The target is PinR, a site-specific recombinase of the DNA invertase Pin family.

Target sequence: MAVYGYTRVSTEDQVEGTSLDDQARRVIGAAMSHGLELTHTYREEGVSGGVSLFNRPEGCKLAFLREGDTVIVSKLDRMFRDARDALNVIDDWSELGVRLIIADFGDVMDKANPFARFMIEILAVFSGEERRRIKERTLAGRRAKKESGGHLGGHPPFGYRKIGSGRGARLVPDLEQQDAITTIKVARLKGFSYRDIQKIVEKRHGLGVSHVTIRRVVMGETQNVDA

Starting binder: MDFLDELLDEDFDEFIKIFKSYQDEFPKDDPLMEEAFDEMEEEEGLKEDFDDKEFIKPLIAFFFRIFLGDSDDPYRFFR

Folding the sequences together gives this model.
Amino acid sequence: MAVYGYTRVSTEDQVEGTSLDDQARRVIGAAMSHGLELTHTYREEGVSGGVSLFNRPEGCKLAFLREGDTVIVSKLDRMFRDARDALNVIDDWSELGVRLIIADFGDVMDKANPFARFMIEILAVFSGEERRRIKERTLAGRRAKKESGGHLGGHPPFGYRKIGSGRGARLVPDLEQQDAITTIKVARLKGFSYRDIQKIVEKRHGLGVSHVTIRRVVMGETQNVDA
Amino acid sequence: MDFLDELLDEDFDEFIKIFKSYQDEFPKDDPLMEEAFDEMEEEEGLKEDFDDKEFIKPLIAFFFRIFLGDSDDPYRFFR
């Protein structure tokens, strides 16, 4: 079973982008973390991403892979021209029993990994062909979205806590978090940074609140239901 | 992010639908995914239909950065 790395830079990438050496090190690291031994790493220097993989001087050597072979690349856009190209090759390689590993992600064909399934569906949604199909199915999807978008998913938003479970769950205000929202908004008006606001909230309210949550509160992404 | 500004409402609706179908399966211990979950936590009591495009764009951008390079217009990949 062979393991191939693939790295590519365009002429512009050579000036400002990730170097071939950096990509190769990421490929080596991914191979090691998956217990794989690299057979060979192909290096494409000065080749535009707009050229499809199998039309490239080195990329064409990946056209004849066999079942059990693995391909490792640092990012999808190093290998593929666009999302449609990526999806077509991923389908072909999946049917052949070839794996594709993205260095910072893992095996994109691992159906047991929810991130892999999610990534493939998102690539399909944002490809040109899938966007046309989505347009044609929009009315049915809107009804399903509304029914699935109830307040049962995920963590409660900051300022609220969940009461109950399953389909009977609902959100009620969390009084201490509501007080913290006021502290965050006032501190931002006084010119404190998000990092400083985080410290103020921890000191005053005993709450560990992430930079992201503080930003959401400040930017008005947290709605006051009963404030 | 000009590509994200040109997305149809239906594209955002489908992203939200897919994301919600997976959000309970995502491992929460992963340090990378702790950052993603901070960005992806729903403000359910604050937005009825989760249809604010400006709220969702950072989540879409975060996931695409996992798979794509850091060029000025990585979303050209979806042209």
């Amino acid at each position: 079973m062979a393991v191939y790395g693939y790295t590519r830079v365009s002429t512009e990438d050579q000036v400002e982008g990730t170097s071939l050496d950096d990509q190769a090190r990421r490929v080596i690291g991914a191979a090691m973390s998956h217990g794989l031994e690299l057979t060979h790493t192909y290096r494409e220097e000065g080749v535009s991403g707009g050229v499809s993989l199998f039309n490239r001087p080195e990329g064409c050597k990946l056209a004849f892979l066999r079942e059990g072979d693995t391909v490792i690349v640092s990012k999808l856009d190093r290998m593929f021209r666009d999302a449609r190209d990526a999806l077509n090759v991923i389908d072909d390689w999946s049917e052949l029993g070839v794996r594709l590993i993205i260095a910072d992600f893992g095996d994109v064909m691992d159906k047991a990994n929810p991130f892999a399934r999610f990534m493939i569906e998102i690539l399909a949604v944002f490809s040109g062909e899938e966007r046309r199909r989505i347009k044609e199915r929009t009315l049915a999807g809107r009804r399903a979205k509304k029914e699935s978008g109830g307040h049962l998913g995920g963590h409660p938003p900051f300022g609220y806590r969940k009461i109950g479970s399953g389909r009977g769950a609902r959100l009620v205000p969390d009084l201490e978090q509501q007080d913290a929202i006021t502290t965050i908004k006032v501190a931002r008006l006084k010119g404190f940074s998000y990092r400083d606001i985080q410290k103020i909230v921890e000191k005053r309210h005993g709450l560990g609140v992430s930079h992201v949550t503080i930003r959401r509160v400040v930017m008005g992404e947290t709605q006051n239901v009963d404030a | 992010m000009d590509f994200l500004d040109e997305l149809l409402d239906e594209d955002f609706d489908e992203f939200i639908k897919i994301f919600k179908s997976y959000q309970d399966e995502f491992p929460k211990d992963d340090p990378l995914m702790e950052e993603a979950f901070d960005e992806m936590e729903e403000e359910e009591g604050l937005k009825e239909d989760f249809d604010d495009k400006e709220f969702i764009k950072p989540l879409i951008a975060f996931f695409f950065r996992i798979f794509l390079g850091d060029s000025d217009d990585p979303y050209r990949f979806f042209r």

All structures and effects on binding described here came from computational prediction, and none was measured in a laboratory.

## Variant 1

With D24P/I60T, the binder was predicted to bind far worse than the starting design, our reference, and could not be placed reliably. Neither binder residue had held a steady target contact. Proline may have disrupted helix 1, or threonine may have weakened packing around helix 3.

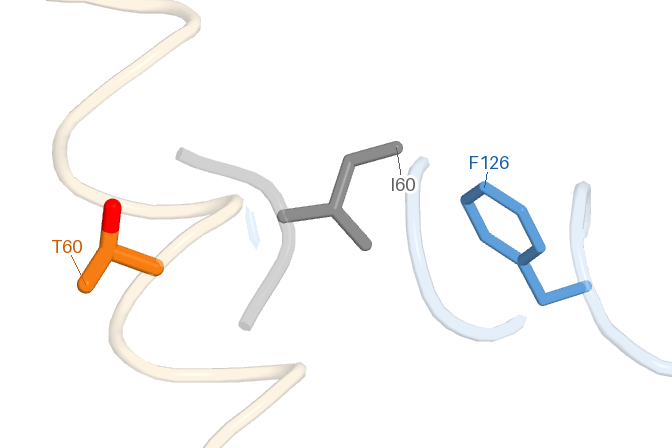
I60T near target F126, overlaid on the reference pose, with the old side chain gray, the new one orange and the target blue. Dashes in these pictures mark polar contacts in a single prediction; the text follows the consensus of the predictions, so the two can differ.

## Variant 2

D24P/F67V was also predicted to bind far worse, leaving no trustworthy pose. Binder F67, in helix 3, had packed against target L76, F105 and M119. Shrinking it could have mattered, but the recurring proline was a natural suspect.

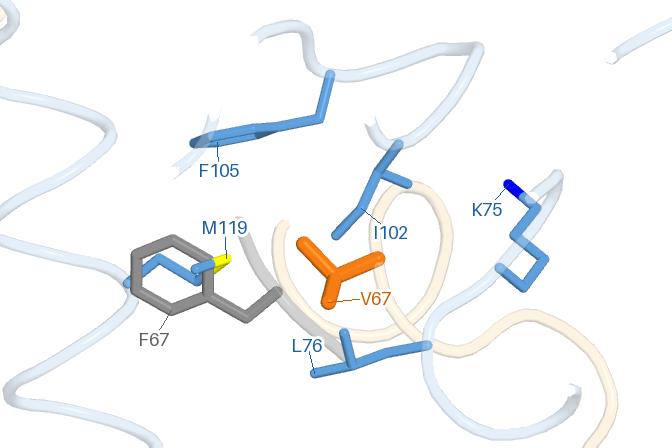
F67V with target K75, L76, I102, F105 and M119.

## Variant 3

Predicted binding was worse for E14K/I18K, both in helix 1. Binder K14 still touched target V125. K18 formed a salt bridge with target E121 but lost isoleucine's contacts with F118 and I122, and the binder shifted. The charge pair perhaps could not repay the lost hydrophobic packing.

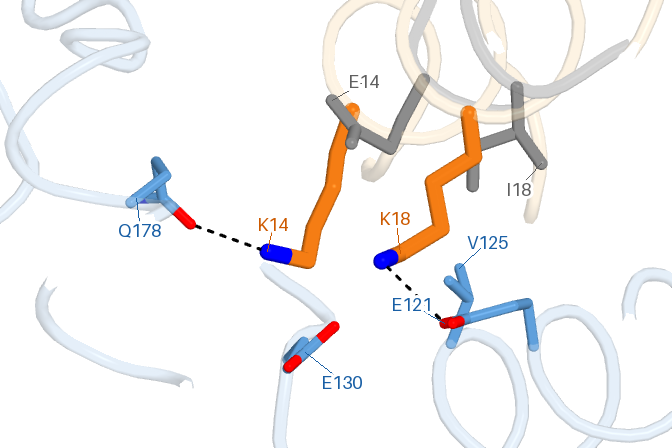
E14K/I18K with target E121, V125, E130 and Q178.

## Variant 4

K47F/F55L gave a design predicted to bind worse. Neither the loop position nor the helix 3 position touched the target steadily, before or after. The binder moved, and its F15 left target F118, suggesting an indirect effect.

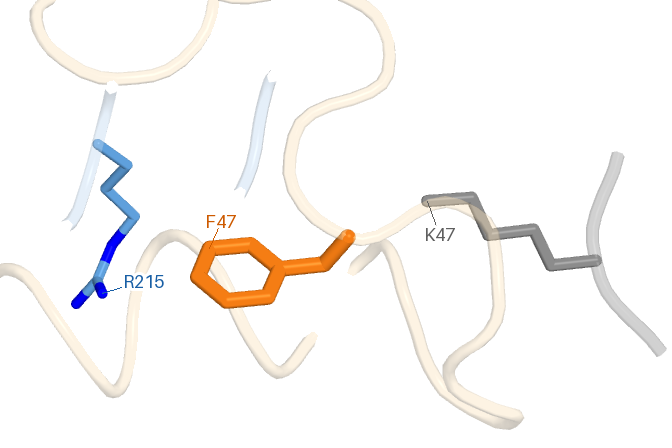
K47F near target R215.

## Variant 5

L8E/M33F/F78R left predicted binding about the same, so the reference stayed. Binder E8 only grazed target K135, and F33 kept methionine's contact with target F115. In helix 4, R78 gave up packing on target A83, L123 and F126. Binder Y75 reached F126 in the shifted pose, possibly compensating.

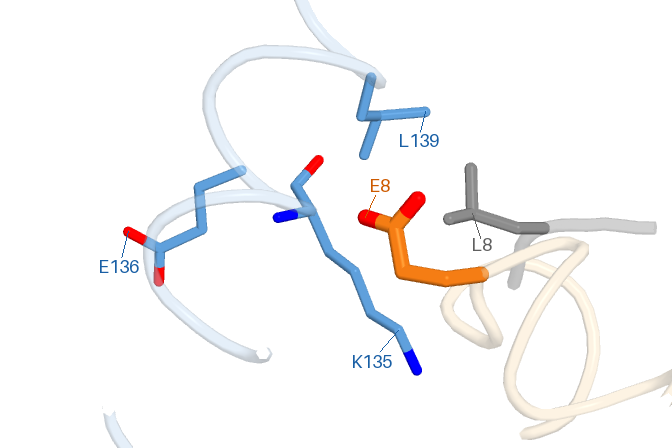
L8E with target K135, E136 and L139.

## Variant 6

D13K/I18G/Y22I was predicted to bind far worse, with no dependable pose. Binder D13 had no steady contact, but I18 and Y22 had both covered target F118 and E121. Glycine removes a side chain and destabilizes helices, while isoleucine lacks tyrosine's ring and hydroxyl, so this face of helix 1 probably suffered.

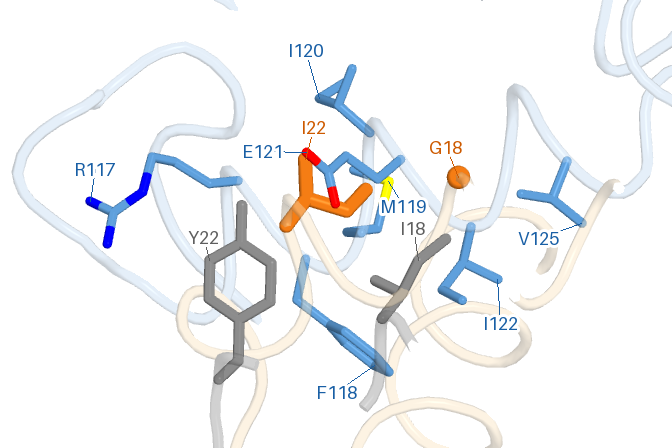
I18G/Y22I overlaid on the reference pose, with target R117, F118, M119, I120, E121, I122 and V125.

## Variant 7

F3Y/F15L/D38V made little difference to predicted binding and was set aside. Binder Y3 lost target F126, and position 38 stayed off the interface. L15 traded target F118 and F126 for V125 while keeping I122, so a smaller hydrophobic residue apparently sufficed.

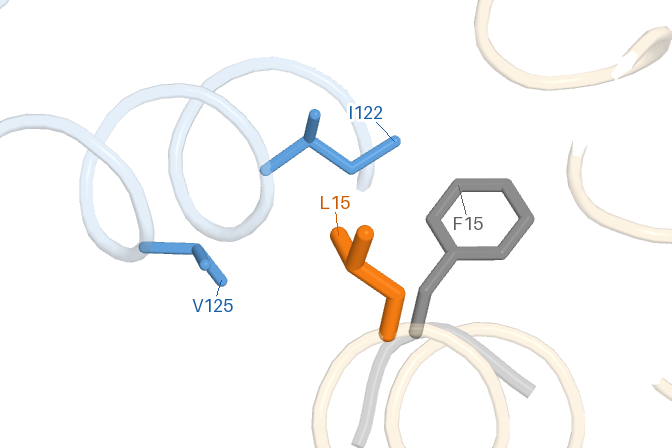
F15L with target I122 and V125.

## Variant 8

The model predicted worse binding for Y22F/F78I. Binder F22 kept tyrosine's packing but lost its hydrogen bond to target E121. I78 held target F126 while releasing A83 and L123. Since arginine at 78 had been tolerated, the missing hydroxyl seemed the likelier cause, though the pose also changed.

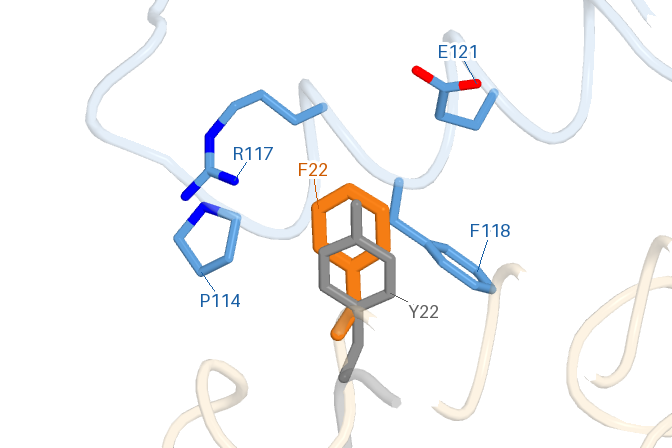
Y22F with target P114, R117, F118 and E121.

## Variant 9

S21K/F64L was predicted to bind better and became the reference. In helix 1, binder K21 made a salt bridge with target E121, where serine had no steady contact. Unlike the lysine at 18, it replaced no hydrophobic contact residue. In helix 3, L64 kept target I122 and F126 and added M119. The binder also shifted, bringing its F19 onto target V186, and any of these changes could have helped.

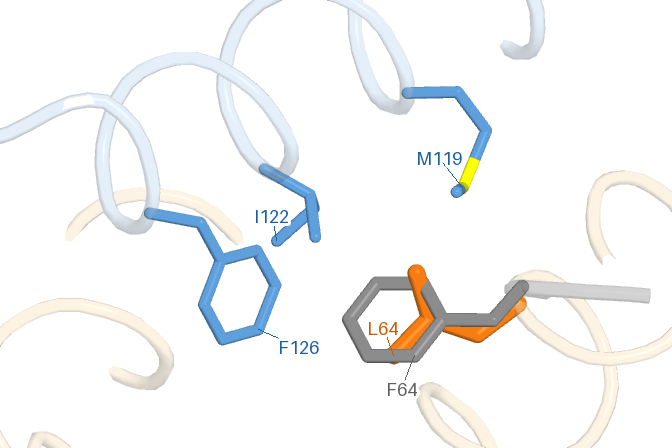
F64L with target M119, I122 and F126.

## Variant 10

For K20D/F50W, predicted binding hardly moved, and the reference stood. Binder position 20 lost a faint contact with target T182. Loop residue F50 had packed on target I200 and R204, whereas W50 met M219 in a shifted pose. One set of contacts seemingly substituted for another.

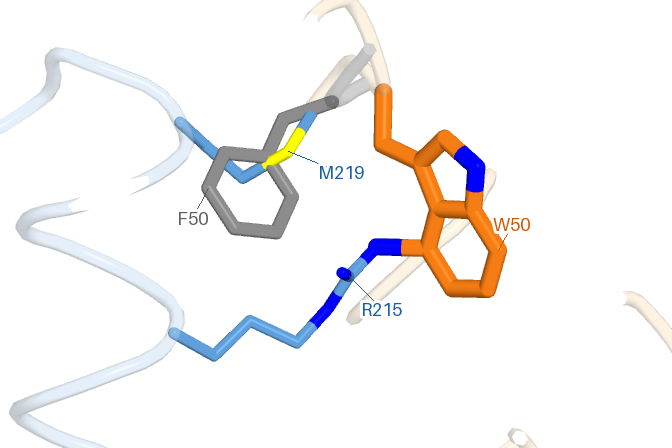
F50W with target R215 and M219.

## Variant 11

D24Q/L68Q came out worse in predicted binding. Binder D24 had lain near target K185, and neutral Q24 had no steady contact. Loop residue Q68 packed on target D77, but the binder shifted and its F19 lost target V186 and L189, which may have outweighed that gain.

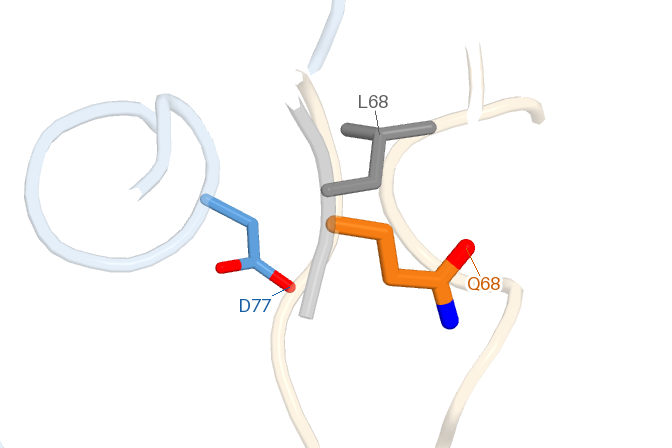
L68Q with target D77.

## Variant 12

D11N/I66Q was predicted to bind about as well as the reference and was not kept. Binder N11 still touched target V125. At the end of helix 3, Q66 lost isoleucine's packing on target D104 and F105 and a backbone hydrogen bond to K75. The contacts did not explain why this cost so little.

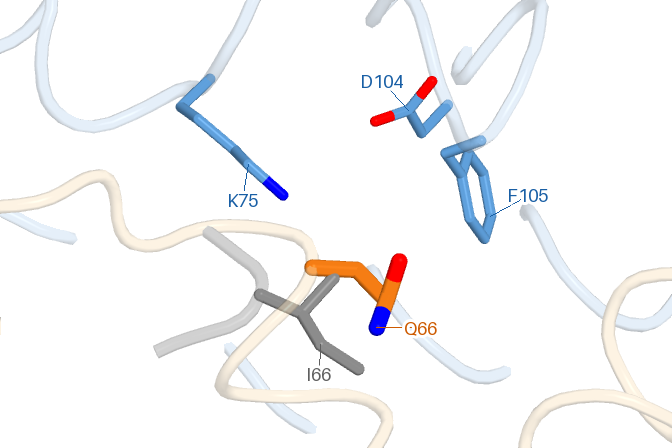
I66Q with target K75, D104 and F105.

## Variant 13

F15H/I18W/F77N was predicted to bind far worse, and no reliable complex emerged. Binder F15 and I18 had shared target I122, while F77, in helix 4, had nestled among target L76, F80 and A83. Greater polarity at 15 and 77 or added bulk at 18 could each have spoiled the fit.

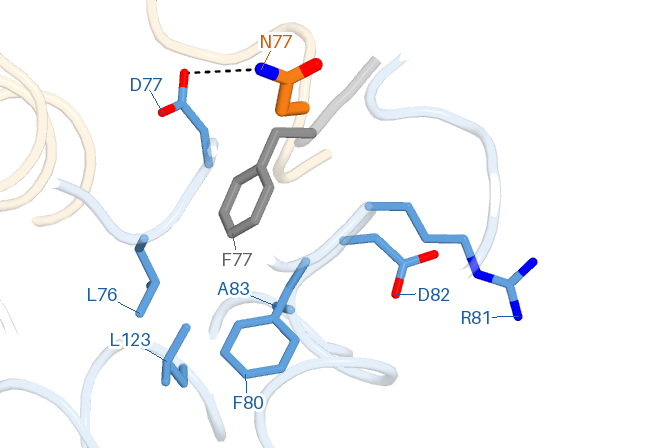
F77N with target L76, D77, F80, R81, D82, A83 and L123.

## Variant 14

E14I/K17D brought no real change in predicted binding, so the reference remained. Binder I14 exchanged target R131 for V125 and kept I134. D17 removed a positive charge near target R137 but made no steady contact. Any benefit may have been offset as binder F19 left target L189.

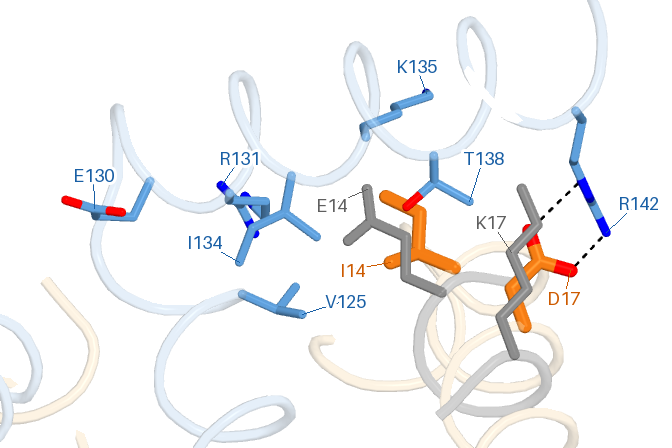
E14I/K17D with target V125, E130, R131, I134, K135, T138 and R142.

## Variant 15

Q23M/F50D/F78L gave better predicted binding and became the reference. Binder M23, in helix 1, kept target K185 and added T182. D50 shed the ring's packing but retained the backbone hydrogen bond to target R204, whose positive charge may suit an acidic neighbor. L78 stayed on target F126. Binder E48 and F55 also gained target I200 and L189, respectively, so no single edit could be credited.

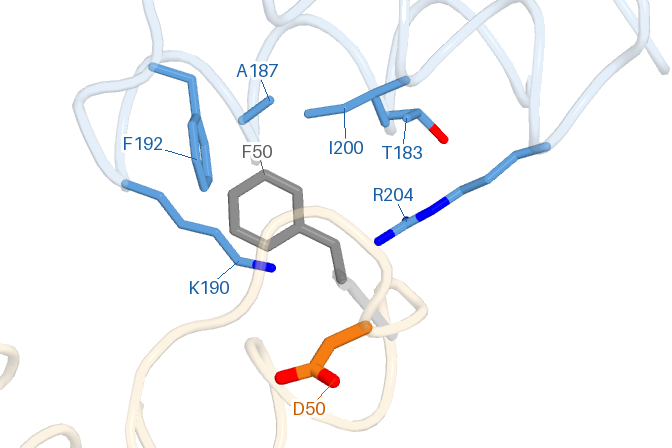
F50D with target T183, A187, K190, F192, I200 and R204.

## Variant 16

With F37T/L64F, the design was predicted to bind worse. In helix 2, binder T37 scarcely reached target L189, where phenylalanine had packed. F64 kept leucine's contacts and added target L123, so extra contact did not guarantee improvement. The result fit a preference for leucine at 64, though the loss at 37 could equally explain it.

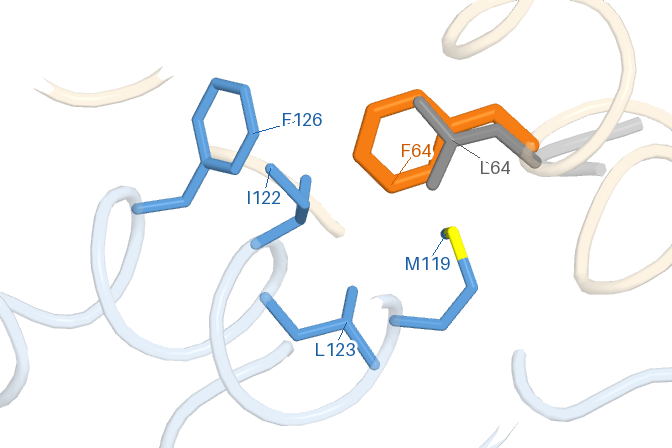
L64F with target M119, I122, L123 and F126.

## Variant 17

I66K/F67V was predicted to bind better and became the reference. Binder K66 preserved isoleucine's contacts and put a positive charge beside target D104. V67 lost target V108 and L123 but kept the backbone hydrogen bond with L76 and packing on L76, I102, F105 and M119. Binder F63 gained target F105 and F118, perhaps using the freed space, and binder D73 paired with target R8. Valine's acceptability here strengthened the case against proline in variant 2.

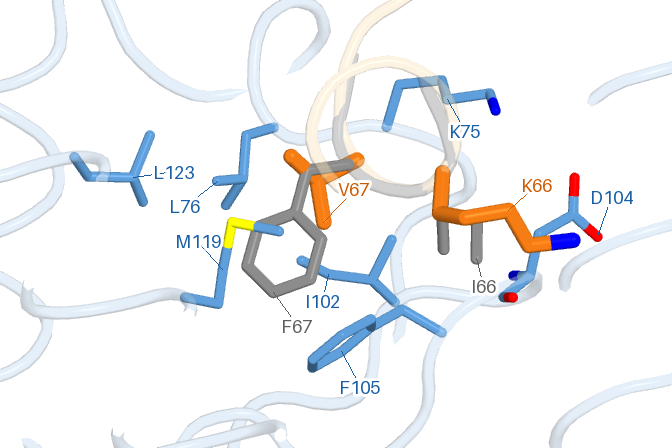
I66K/F67V with target K75, L76, I102, D104, F105, M119 and L123.

## What the target wants

The best design carried S21K/Q23M/F50D/F64L/I66K/F67V/F78L and was predicted to bind far better than the start, with a confidently modelled interface.

Final binder: MDFLDELLDEDFDEFIKIFKKYMDEFPKDDPLMEEAFDEMEEEEGLKEDDDDKEFIKPLIAFFLRKVLGDSDDPYRFLR

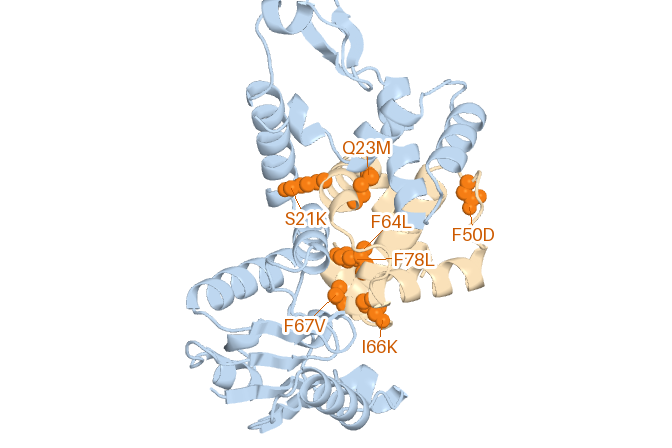
The final complex, with the target pale blue, the binder pale orange and the changed side chains as orange spheres.

The predictions favored hydrophobic coverage of target F115, F118, M119, I122 and F126, supplied by binder F15, I18, F26, I60, F63 and L64. Next to this, binder V67 and F77 combined packing with backbone hydrogen bonds to target L76 and A83, respectively. Large rings were not always needed: the best design had leucine at 64 and 78 and valine at 67.

Around that core, the predictions favored complementary polar groups: binder Y22 and K21 at target E121, K66 beside target D104, and acidic residues at 49, 50 and 52 near target K203 and R204. Binder F19, F37 and F55 covered a second hydrophobic patch around target L189.

Because edits always came in groups, these preferences remain inferences. The predictions argued against proline at binder position 24, replacing I18 with something charged, tiny or bulky, removing the Y22 hydroxyl, and making F15 and F77 polar together.